# Antibody Fv variants against a carrier domain-containing protein from *Nocardia asteroides*

Target (residues unprefixed): MTHAELVSKLVEILGEVTEGAVPPNVDTTGPQSIRALKLTSVKLLAFMVEVEDVLGIEWDDDMAPDTTASFEALAGYIYRQQQEAGAR

Starting Fv (heavy chain H:, light chain L:, each numbered sequentially): VH: QVQLVQSGAEVKKPGASVKVSCKASGYNSKYVTIQWVRQAPGQGLEWMGEILYIPSEVEYTENFKDRVTMTRDTSTSTVYMELSSLRSEDTAVYYCARIELEPSSGGIVGVWGQGTLVTVSS VL: DIQMTQSPSSLSASVGDRVTITCGASENLFGELNWYQQKPGKAPKLLIYGNNKLEDGVPSRFSGSGSGTDFTLTISSLQPEDFATYYCQNNSRPEYTFGQGTKVEIK

This is the structural model for those sequences.
Amino acid sequence: MTHAELVSKLVEILGEVTEGAVPPNVDTTGPQSIRALKLTSVKLLAFMVEVEDVLGIEWDDDMAPDTTASFEALAGYIYRQQQEAGAR
Amino acid sequence: QVQLVQSGAEVKKPGASVKVSCKASGYNSKYVTIQWVRQAPGQGLEWMGEILYIPSEVEYTENFKDRVTMTRDTSTSTVYMELSSLRSEDTAVYYCARIELEPSSGGIVGVWGQGTLVTVSS
Amino acid sequence: DIQMTQSPSSLSASVGDRVTITCGASENLFGELNWYQQKPGKAPKLLIYGNNKLEDGVPSRFSGSGSGTDFTLTISSLQPEDFATYYCQNNSRPEYTFGQGTKVEIK
Repeated sequence: MTHAELVSKLVEILGEVTEGAVPPNVDTTGPQSIRALKLTSVKLLAFMVEVEDVLGIEWDDDMAPDTTASFEALAGYIYRQQQEAGAR
Repeated sequence: QVQLVQSGAEVKKPGASVKVSCKASGYNSKYVTIQWVRQAPGQGLEWMGEILYIPSEVEYTENFKDRVTMTRDTSTSTVYMELSSLRSEDTAVYYCARIELEPSSGGIVGVWGQGTLVTVSS
Repeated sequence: DIQMTQSPSSLSASVGDRVTITCGASENLFGELNWYQQKPGKAPKLLIYGNNKLEDGVPSRFSGSGSGTDFTLTISSLQPEDFATYYCQNNSRPEYTFGQGTKVEIK
């Protein structure tokens, strides 16, 4: 998937996890676009689980600190992981 | 079975800092939140903040945000709470508590550390 | 932040009594409320999460009820091991504040 497609997919998953509280037109720009939503810890953990399940990825323990702060950073992490899996 | 083991009791002078550790033993999940809660002698529970492993996020109460830092070391399954500029009213037992999503039940599992007494006296 | 108010602050009861403890929130919690038991010198123990869901290993004599801003912990038949202090906690949104506690003492 492209980076832009990953951003769209992340918004979709987050909308499902939050039962519509995060709308499809949420602002996905900027380095704090996820953190600014102020999700509860339960919703944030549920989001991370669903992303792992839907996209078939594994979260590394050594992820950069701000990887999950924004849609763009998170999509970039996932895109890189998908490219590494394909290269094998 | 997960257990949280905290560092030992500490005695500090006003103006010093303290760093309390909280180590998970047994099975550990990356889908966990560690909350820090303190209790002054004879008083109730006071929520201080939380740290997530994945995503790597922190949240502090307004009362502590200028003096508290929460960090993690994933290689040792340990989180730390550091409180600076200590005062006598910071004398309390400091607890870590773990909240984890339970995949099979959809519920929340809560585990508490044994507590760490921090005494601040001149 | 959400203020949590427990009532009563203490009560005396006998083994076998039905005990109720109330917790009021300054804002709607949407059912995201936890109850804890604490004995002297021990860490708190989670009893109930999400208002009415019993943590594994907690006896069925404990139950939670309520909605919106008003919540109740009930112990249907008090046992000797239930003499403790009980806390509610807002789990709806940060800051995750606690009620001031309710001490349940032997009569």

All complexes are computed models, and the binding outcomes drawn from them are predictions, not measurements.

## 1. H:Y31S/H:T33Y/H:P55L

In the starting design, the first baseline, H:Y31 (CDR-H1) contacts M48, V49 and W59 and hydrogen-bonds to E52. H:T33 meets S41, and H:P55 (CDR-H2) meets L44, M48 and T68. The variant's predicted engagement remains about steady, and the baseline stays. H:S31 only grazes the target, but H:Y33 adds L45 and H:L55 reaches M63, perhaps compensating.

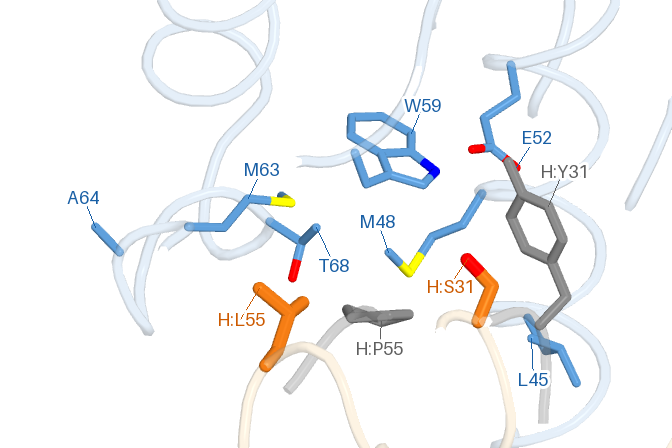
H:P55L and H:Y31S near M48, W59 and M63, with the old binder superposed on the new pose (old side chains gray, new orange, target blue). In every panel, a dashed line is a polar contact in that particular model; the text follows the consensus of the predictions, so the two can differ.

## 2. H:K30R/H:Y31K/H:P55L

Alongside H:Y31 and H:P55, this variant replaces H:K30, which pairs with E52 and contacts W59. The changes are predicted to be roughly neutral and are not kept. H:R30 forms a salt bridge with D61 while H:K31 takes over E52, so the charge pairing appears rearranged rather than lost.

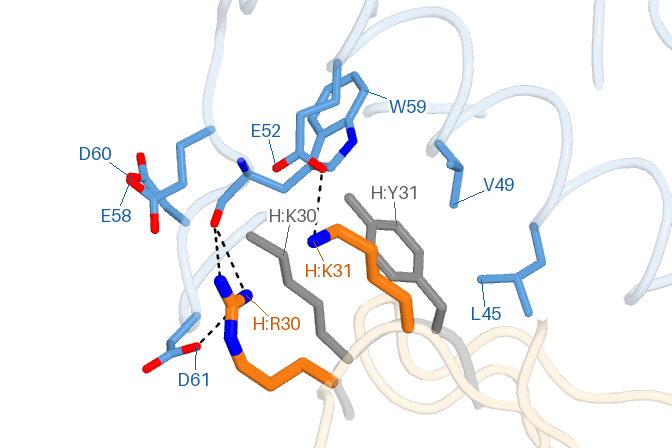
H:Y31K and H:K30R near E52, W59 and D61.

## 3. H:P55N/H:L101V

H:P55 rests against L44, M48 and T68, and H:L101 (CDR-H3) against L45 and A46. The predicted verdict is favorable, making this the baseline. H:N55 contacts M63 and hydrogen-bonds to T68, while H:V101 covers V42 and L45. An amide plausibly suits the threonine hydroxyl, though either change could be responsible.

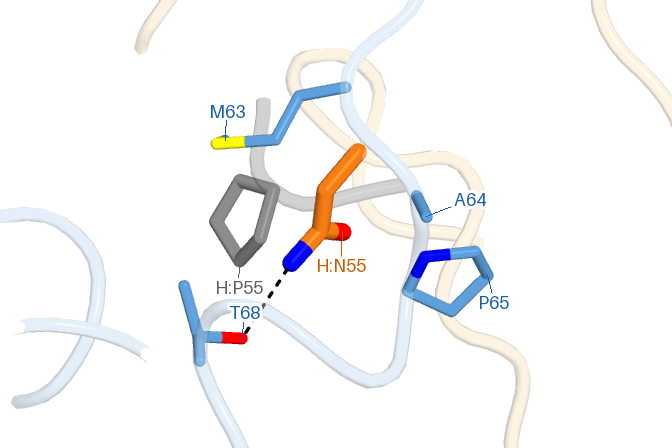
H:P55N near M63 and T68, with the old binder superposed on the new pose.

## 4. H:N55Q/H:I99V/H:P103L

H:N55 bonds to T68. In CDR-H3, H:I99 has no stable contact and H:P103 merely brushes V49. These changes push predicted binding sharply upward, and all are carried forward. H:Q55 still bonds to T68, H:V99 grazes V42, and H:L103 settles against V42, K43 and A46. H:T33 also gains a hydrogen bond to S41. Leucine covering this largely nonpolar helical surface is a plausible, though not isolated, cause.

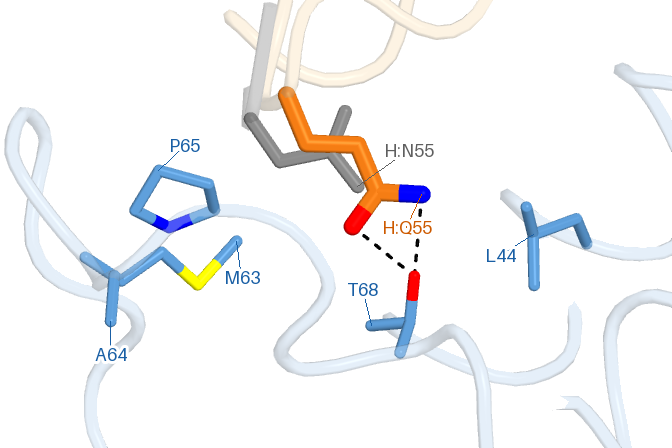
H:N55Q near M63, P65 and T68.

## 5. H:Y31K/H:I54L/H:S104P

H:Y31 contacts V49, W59 and E52, H:I54 lies against M48 and W59, and H:S104 has no stable partner. So edited, the binder is expected to bind far less strongly, and the baseline stands. H:K31 pairs with E52 but leaves W59, H:L54 keeps both partners, and H:P104 has none. The H:T33–S41 bond disappears and H:L103 loses V42 and K43, possibly because proline reshapes CDR-H3.

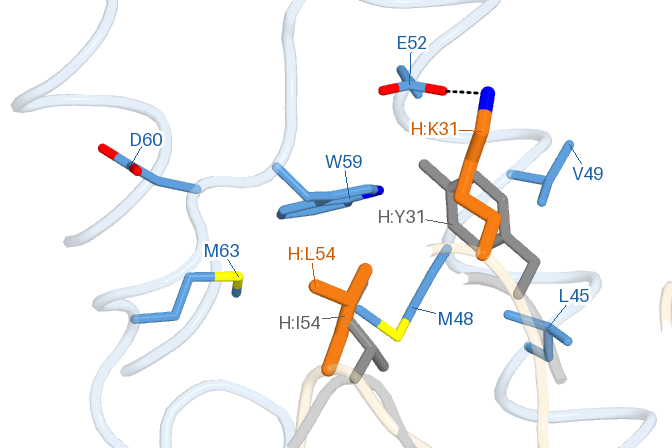
H:Y31K and H:I54L near M48, E52 and W59.

## 6. H:Y31V/L:Y96W

H:Y31 bonds to E52 beside V49 and W59, while L:Y96 (CDR-L3) skims T40. Predicted engagement fades, and the variant is dropped. H:V31 contacts L45, M48, V49 and W59 but cannot hydrogen-bond to E52, and L:W96 finds no stable partner. H:L103 again loses V42 and K43, which may outweigh the added packing.

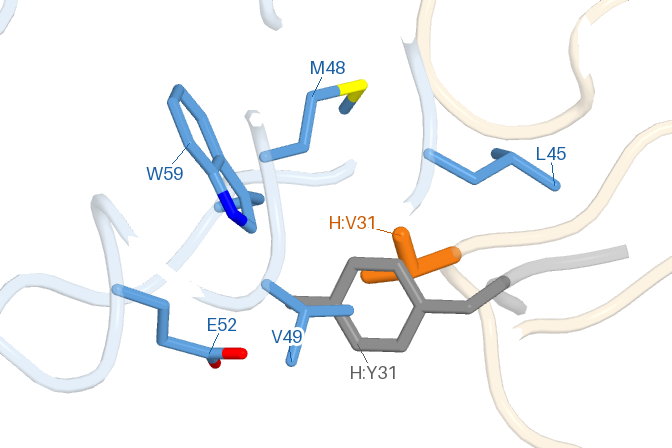
H:Y31V near M48, V49, E52 and W59.

## 7. H:L52I/H:Q55N/H:E57V

In CDR-H2, H:L52 contacts L44 and L45, H:Q55 bonds to T68, and H:E57 pairs with R35. Together the changes are a predicted improvement and become the baseline. H:I52 meets S41 and L45, H:N55 regains M63 while holding T68, and H:V57 rests on P65. Nonpolar packing there may be worth more than the salt bridge it replaces.

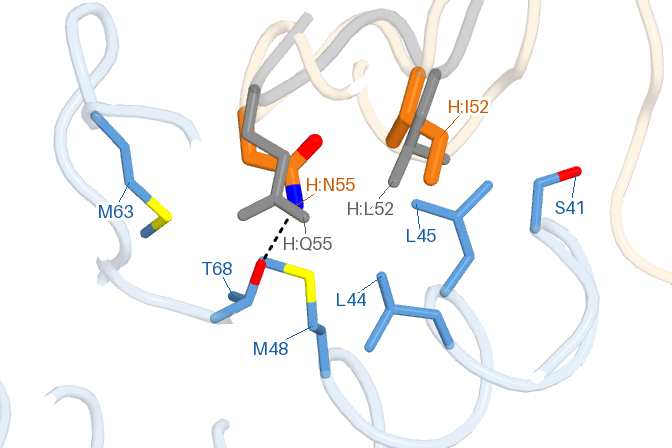
H:Q55N and H:L52I near S41, L45, M63 and T68.

## 8. H:I54P/H:L103P

H:I54 contacts M48 and W59, and H:L103 covers V42, K43 and A46. The computed verdict is strongly unfavorable, leaving the baseline in place. H:P54 keeps both partners, but H:P103 has no stable contact and the H:T33–S41 bond is lost. Uncovering the helix is a likely cost, although either proline could also distort its loop.

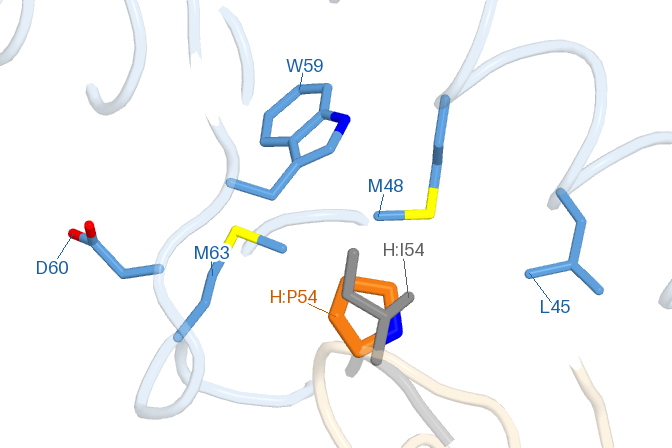
H:I54P near M48 and W59.

## 9. H:E50S/H:V101I/H:G107F

H:E50 hydrogen-bonds to S41, H:V101 contacts L45 and A46, and H:G107 grazes V42. These changes push predicted binding steeply downward and are discarded. H:S50 loses S41, H:I101 retains only L45, and H:F107 lies against S41, V42 and L45. The light chain picks up S41 as H:T33 loses its bond and H:I52 its contacts, suggesting that the bulky ring displaces a better arrangement.

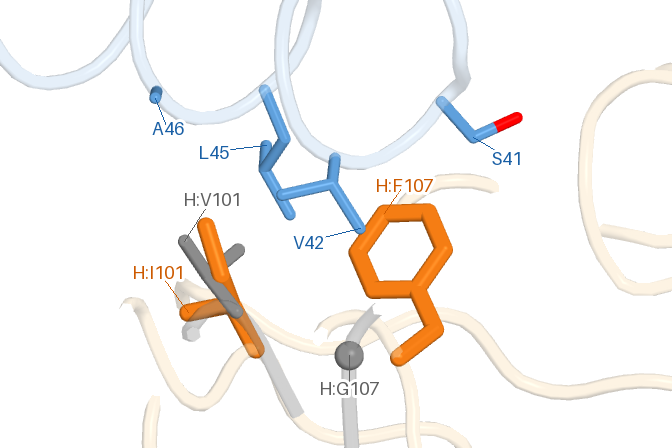
H:V101I and H:G107F near S41, V42, L45 and A46.

## 10. H:V57D/L:Y96M

H:V57 rests on P65, and L:Y96 lightly touches T40. The edited binder is expected to bind less strongly and is not retained. H:D57 restores a salt bridge to R35 at the expense of P65, L:M96 has no stable contact, and H:L103 loses V42. Pairing with R35 apparently cannot offset these losses.

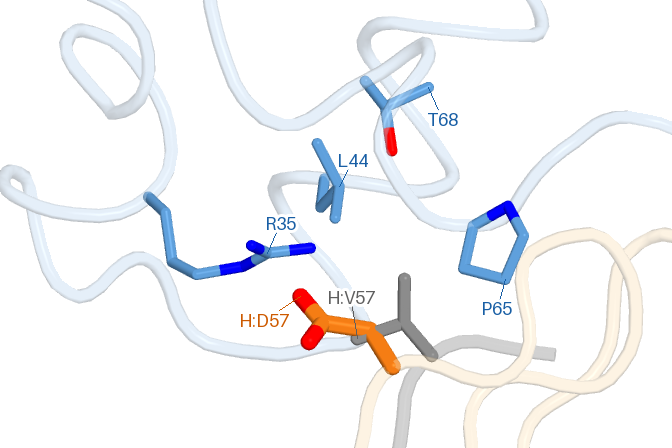
H:V57D near R35 and P65.

## 11. H:Y31W/H:V99I

H:Y31 contacts V49, W59 and E52, while H:V99 skims V42. Predicted engagement fades sharply, so the baseline holds. H:W31 adds M48 but does not hydrogen-bond to E52, and H:I99 has no stable contact. H:T33 loses its S41 bond, H:V101 loses A46 and H:L103 loses V42. Either larger side chain may shift the fit.

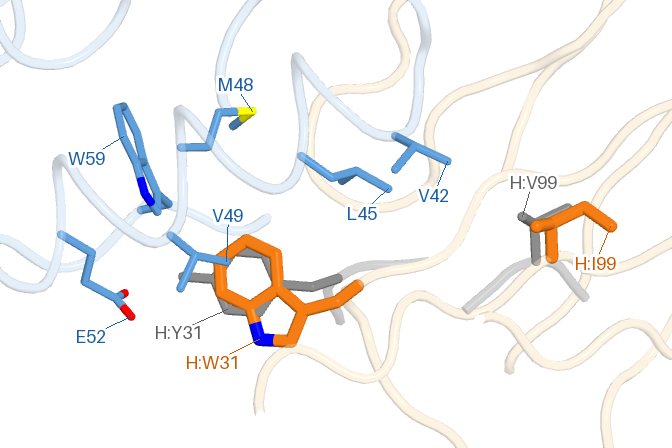
H:Y31W and H:V99I near V42, M48, E52 and W59.

## 12. H:Y31F/H:I52L

H:Y31 bonds to E52 through its hydroxyl, and H:I52 contacts S41 and L45. The pair is predicted to be roughly neutral and is not adopted. H:F31 lies against M48, V49, E52 and W59, while H:L52 adds L44. The hydroxyl seems dispensable when a similar ring remains.

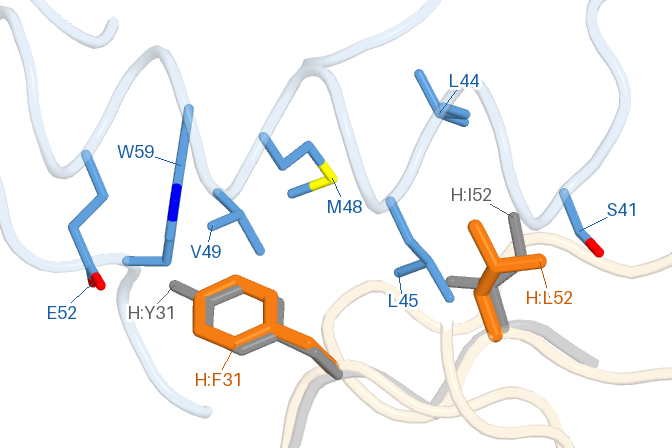
H:Y31F and H:I52L near L44, L45, E52 and W59.

## 13. H:Y31G/H:E50R/H:N55G

H:Y31, H:E50 and H:N55 hydrogen-bond to E52, S41 and T68, respectively. The predicted verdict is strongly unfavorable, and the baseline remains. The complex cannot be modeled reliably, so new contacts are unknown. Removing two side chains and reversing a charge may disturb too much at once.

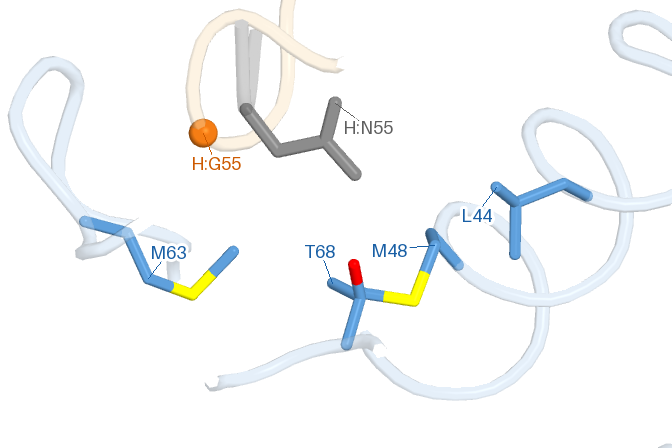
H:N55G near M63 and T68.

## 14. H:S56R/H:V57G/L:Y96F

H:S56 brushes P65, H:V57 packs against it, and L:Y96 skims T40. These changes leave predicted binding essentially unmoved and are not kept. H:G57 and L:F96 have no stable contacts, but H:R56 covers P65 and bonds to the M63 backbone, perhaps standing in for the valine.

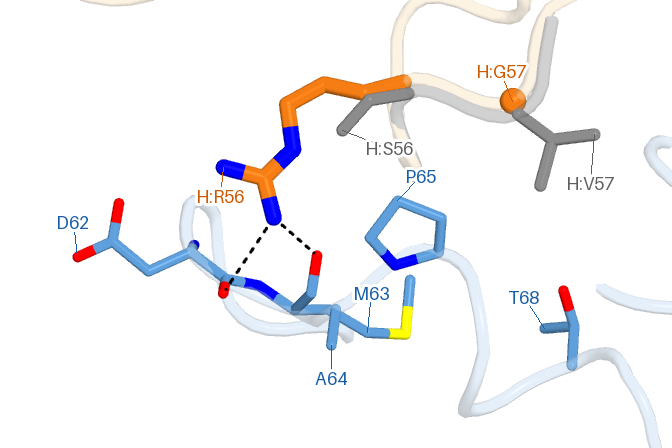
H:S56R and H:V57G near M63 and P65.

## 15. H:L103T/L:R93T

H:L103 covers V42, K43 and A46, while L:R93 (CDR-L3) grazes T40. With these changes, the binder is expected to bind far less strongly, and the baseline stays. L:T93 still grazes T40, but H:T103 has no stable contact and the H:T33–S41 bond disappears. Threonine is probably too short and polar to replace leucine.

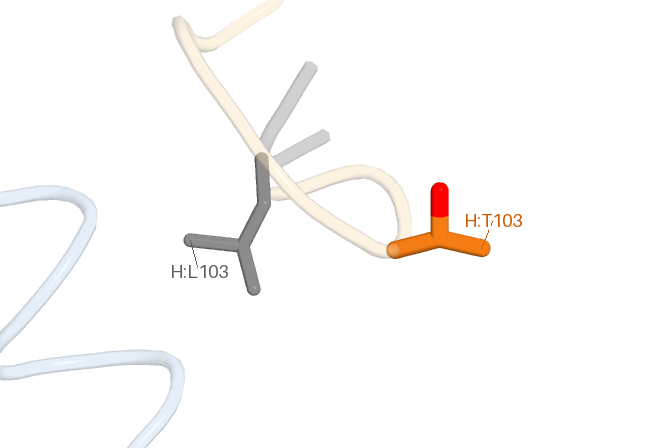
H:L103T with the old binder superposed on the new pose and no target residue close enough to draw.

## 16. H:I52E/H:V57T/H:L103F

H:I52 contacts S41 and L45, H:V57 contacts P65, and H:L103 covers V42, K43 and A46. Predicted engagement falls steeply, and the variant is dropped. No trustworthy pose emerges, so contacts cannot explain the result. A carboxylate beside L45 or an oversized ring at H:103 could be responsible.

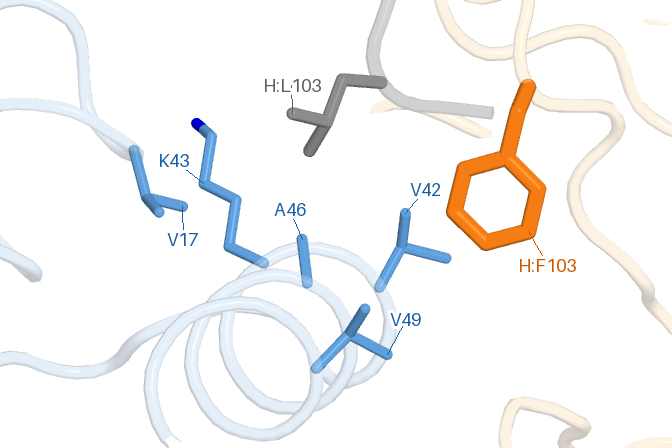
H:L103F superposed on the earlier design's pose, near V42, K43 and A46.

## Final design and target preferences

Variant 7 is the best overall, with a confidently modeled interface and far better predicted binding than the start. Its net changes are H:L52I/H:P55N/H:E57V/H:I99V/H:L101V/H:P103L.

Final sequence: VH: QVQLVQSGAEVKKPGASVKVSCKASGYNSKYVTIQWVRQAPGQGLEWMGEIIYINSVVEYTENFKDRVTMTRDTSTSTVYMELSSLRSEDTAVYYCARVEVELSSGGIVGVWGQGTLVTVSS VL: DIQMTQSPSSLSASVGDRVTITCGASENLFGELNWYQQKPGKAPKLLIYGNNKLEDGVPSRFSGSGSGTDFTLTISSLQPEDFATYYCQNNSRPEYTFGQGTKVEIK

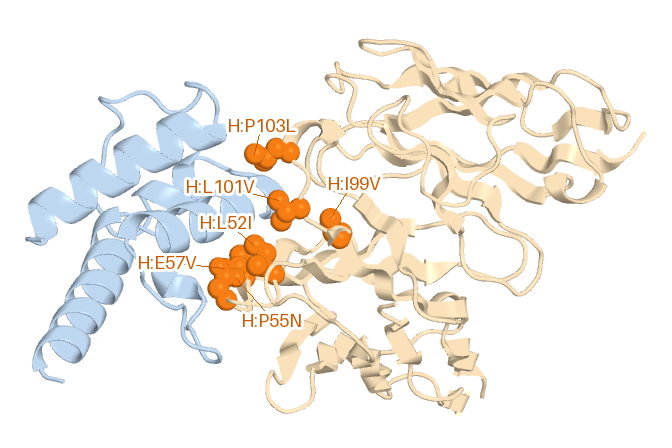
The final complex, with target pale blue, binder pale orange and side chains differing from the start as orange spheres.

The predictions favor moderately sized aliphatic side chains along the target's S41–V49 helical face: leucine at H:103 over V42, K43 and A46, valine at H:101, and isoleucine or leucine at H:52. H:I54 and tyrosine or phenylalanine at H:31 cover the patch around W59. Polar contacts come from H:T33 and H:E50 to S41, an amide at H:55 to T68, and framework residues H:R72 and H:T74 to the D61–M63 loop. Covering P65, as H:V57 does, appears preferable to pairing with R35.

Because changes come in groups, individual effects remain inferences. With that caveat, the predictions argue against replacing H:L103 or H:E50, adding bulk at H:107, placing tryptophan at H:31 or charge at H:52, and any change that breaks the H:T33–S41 hydrogen bond.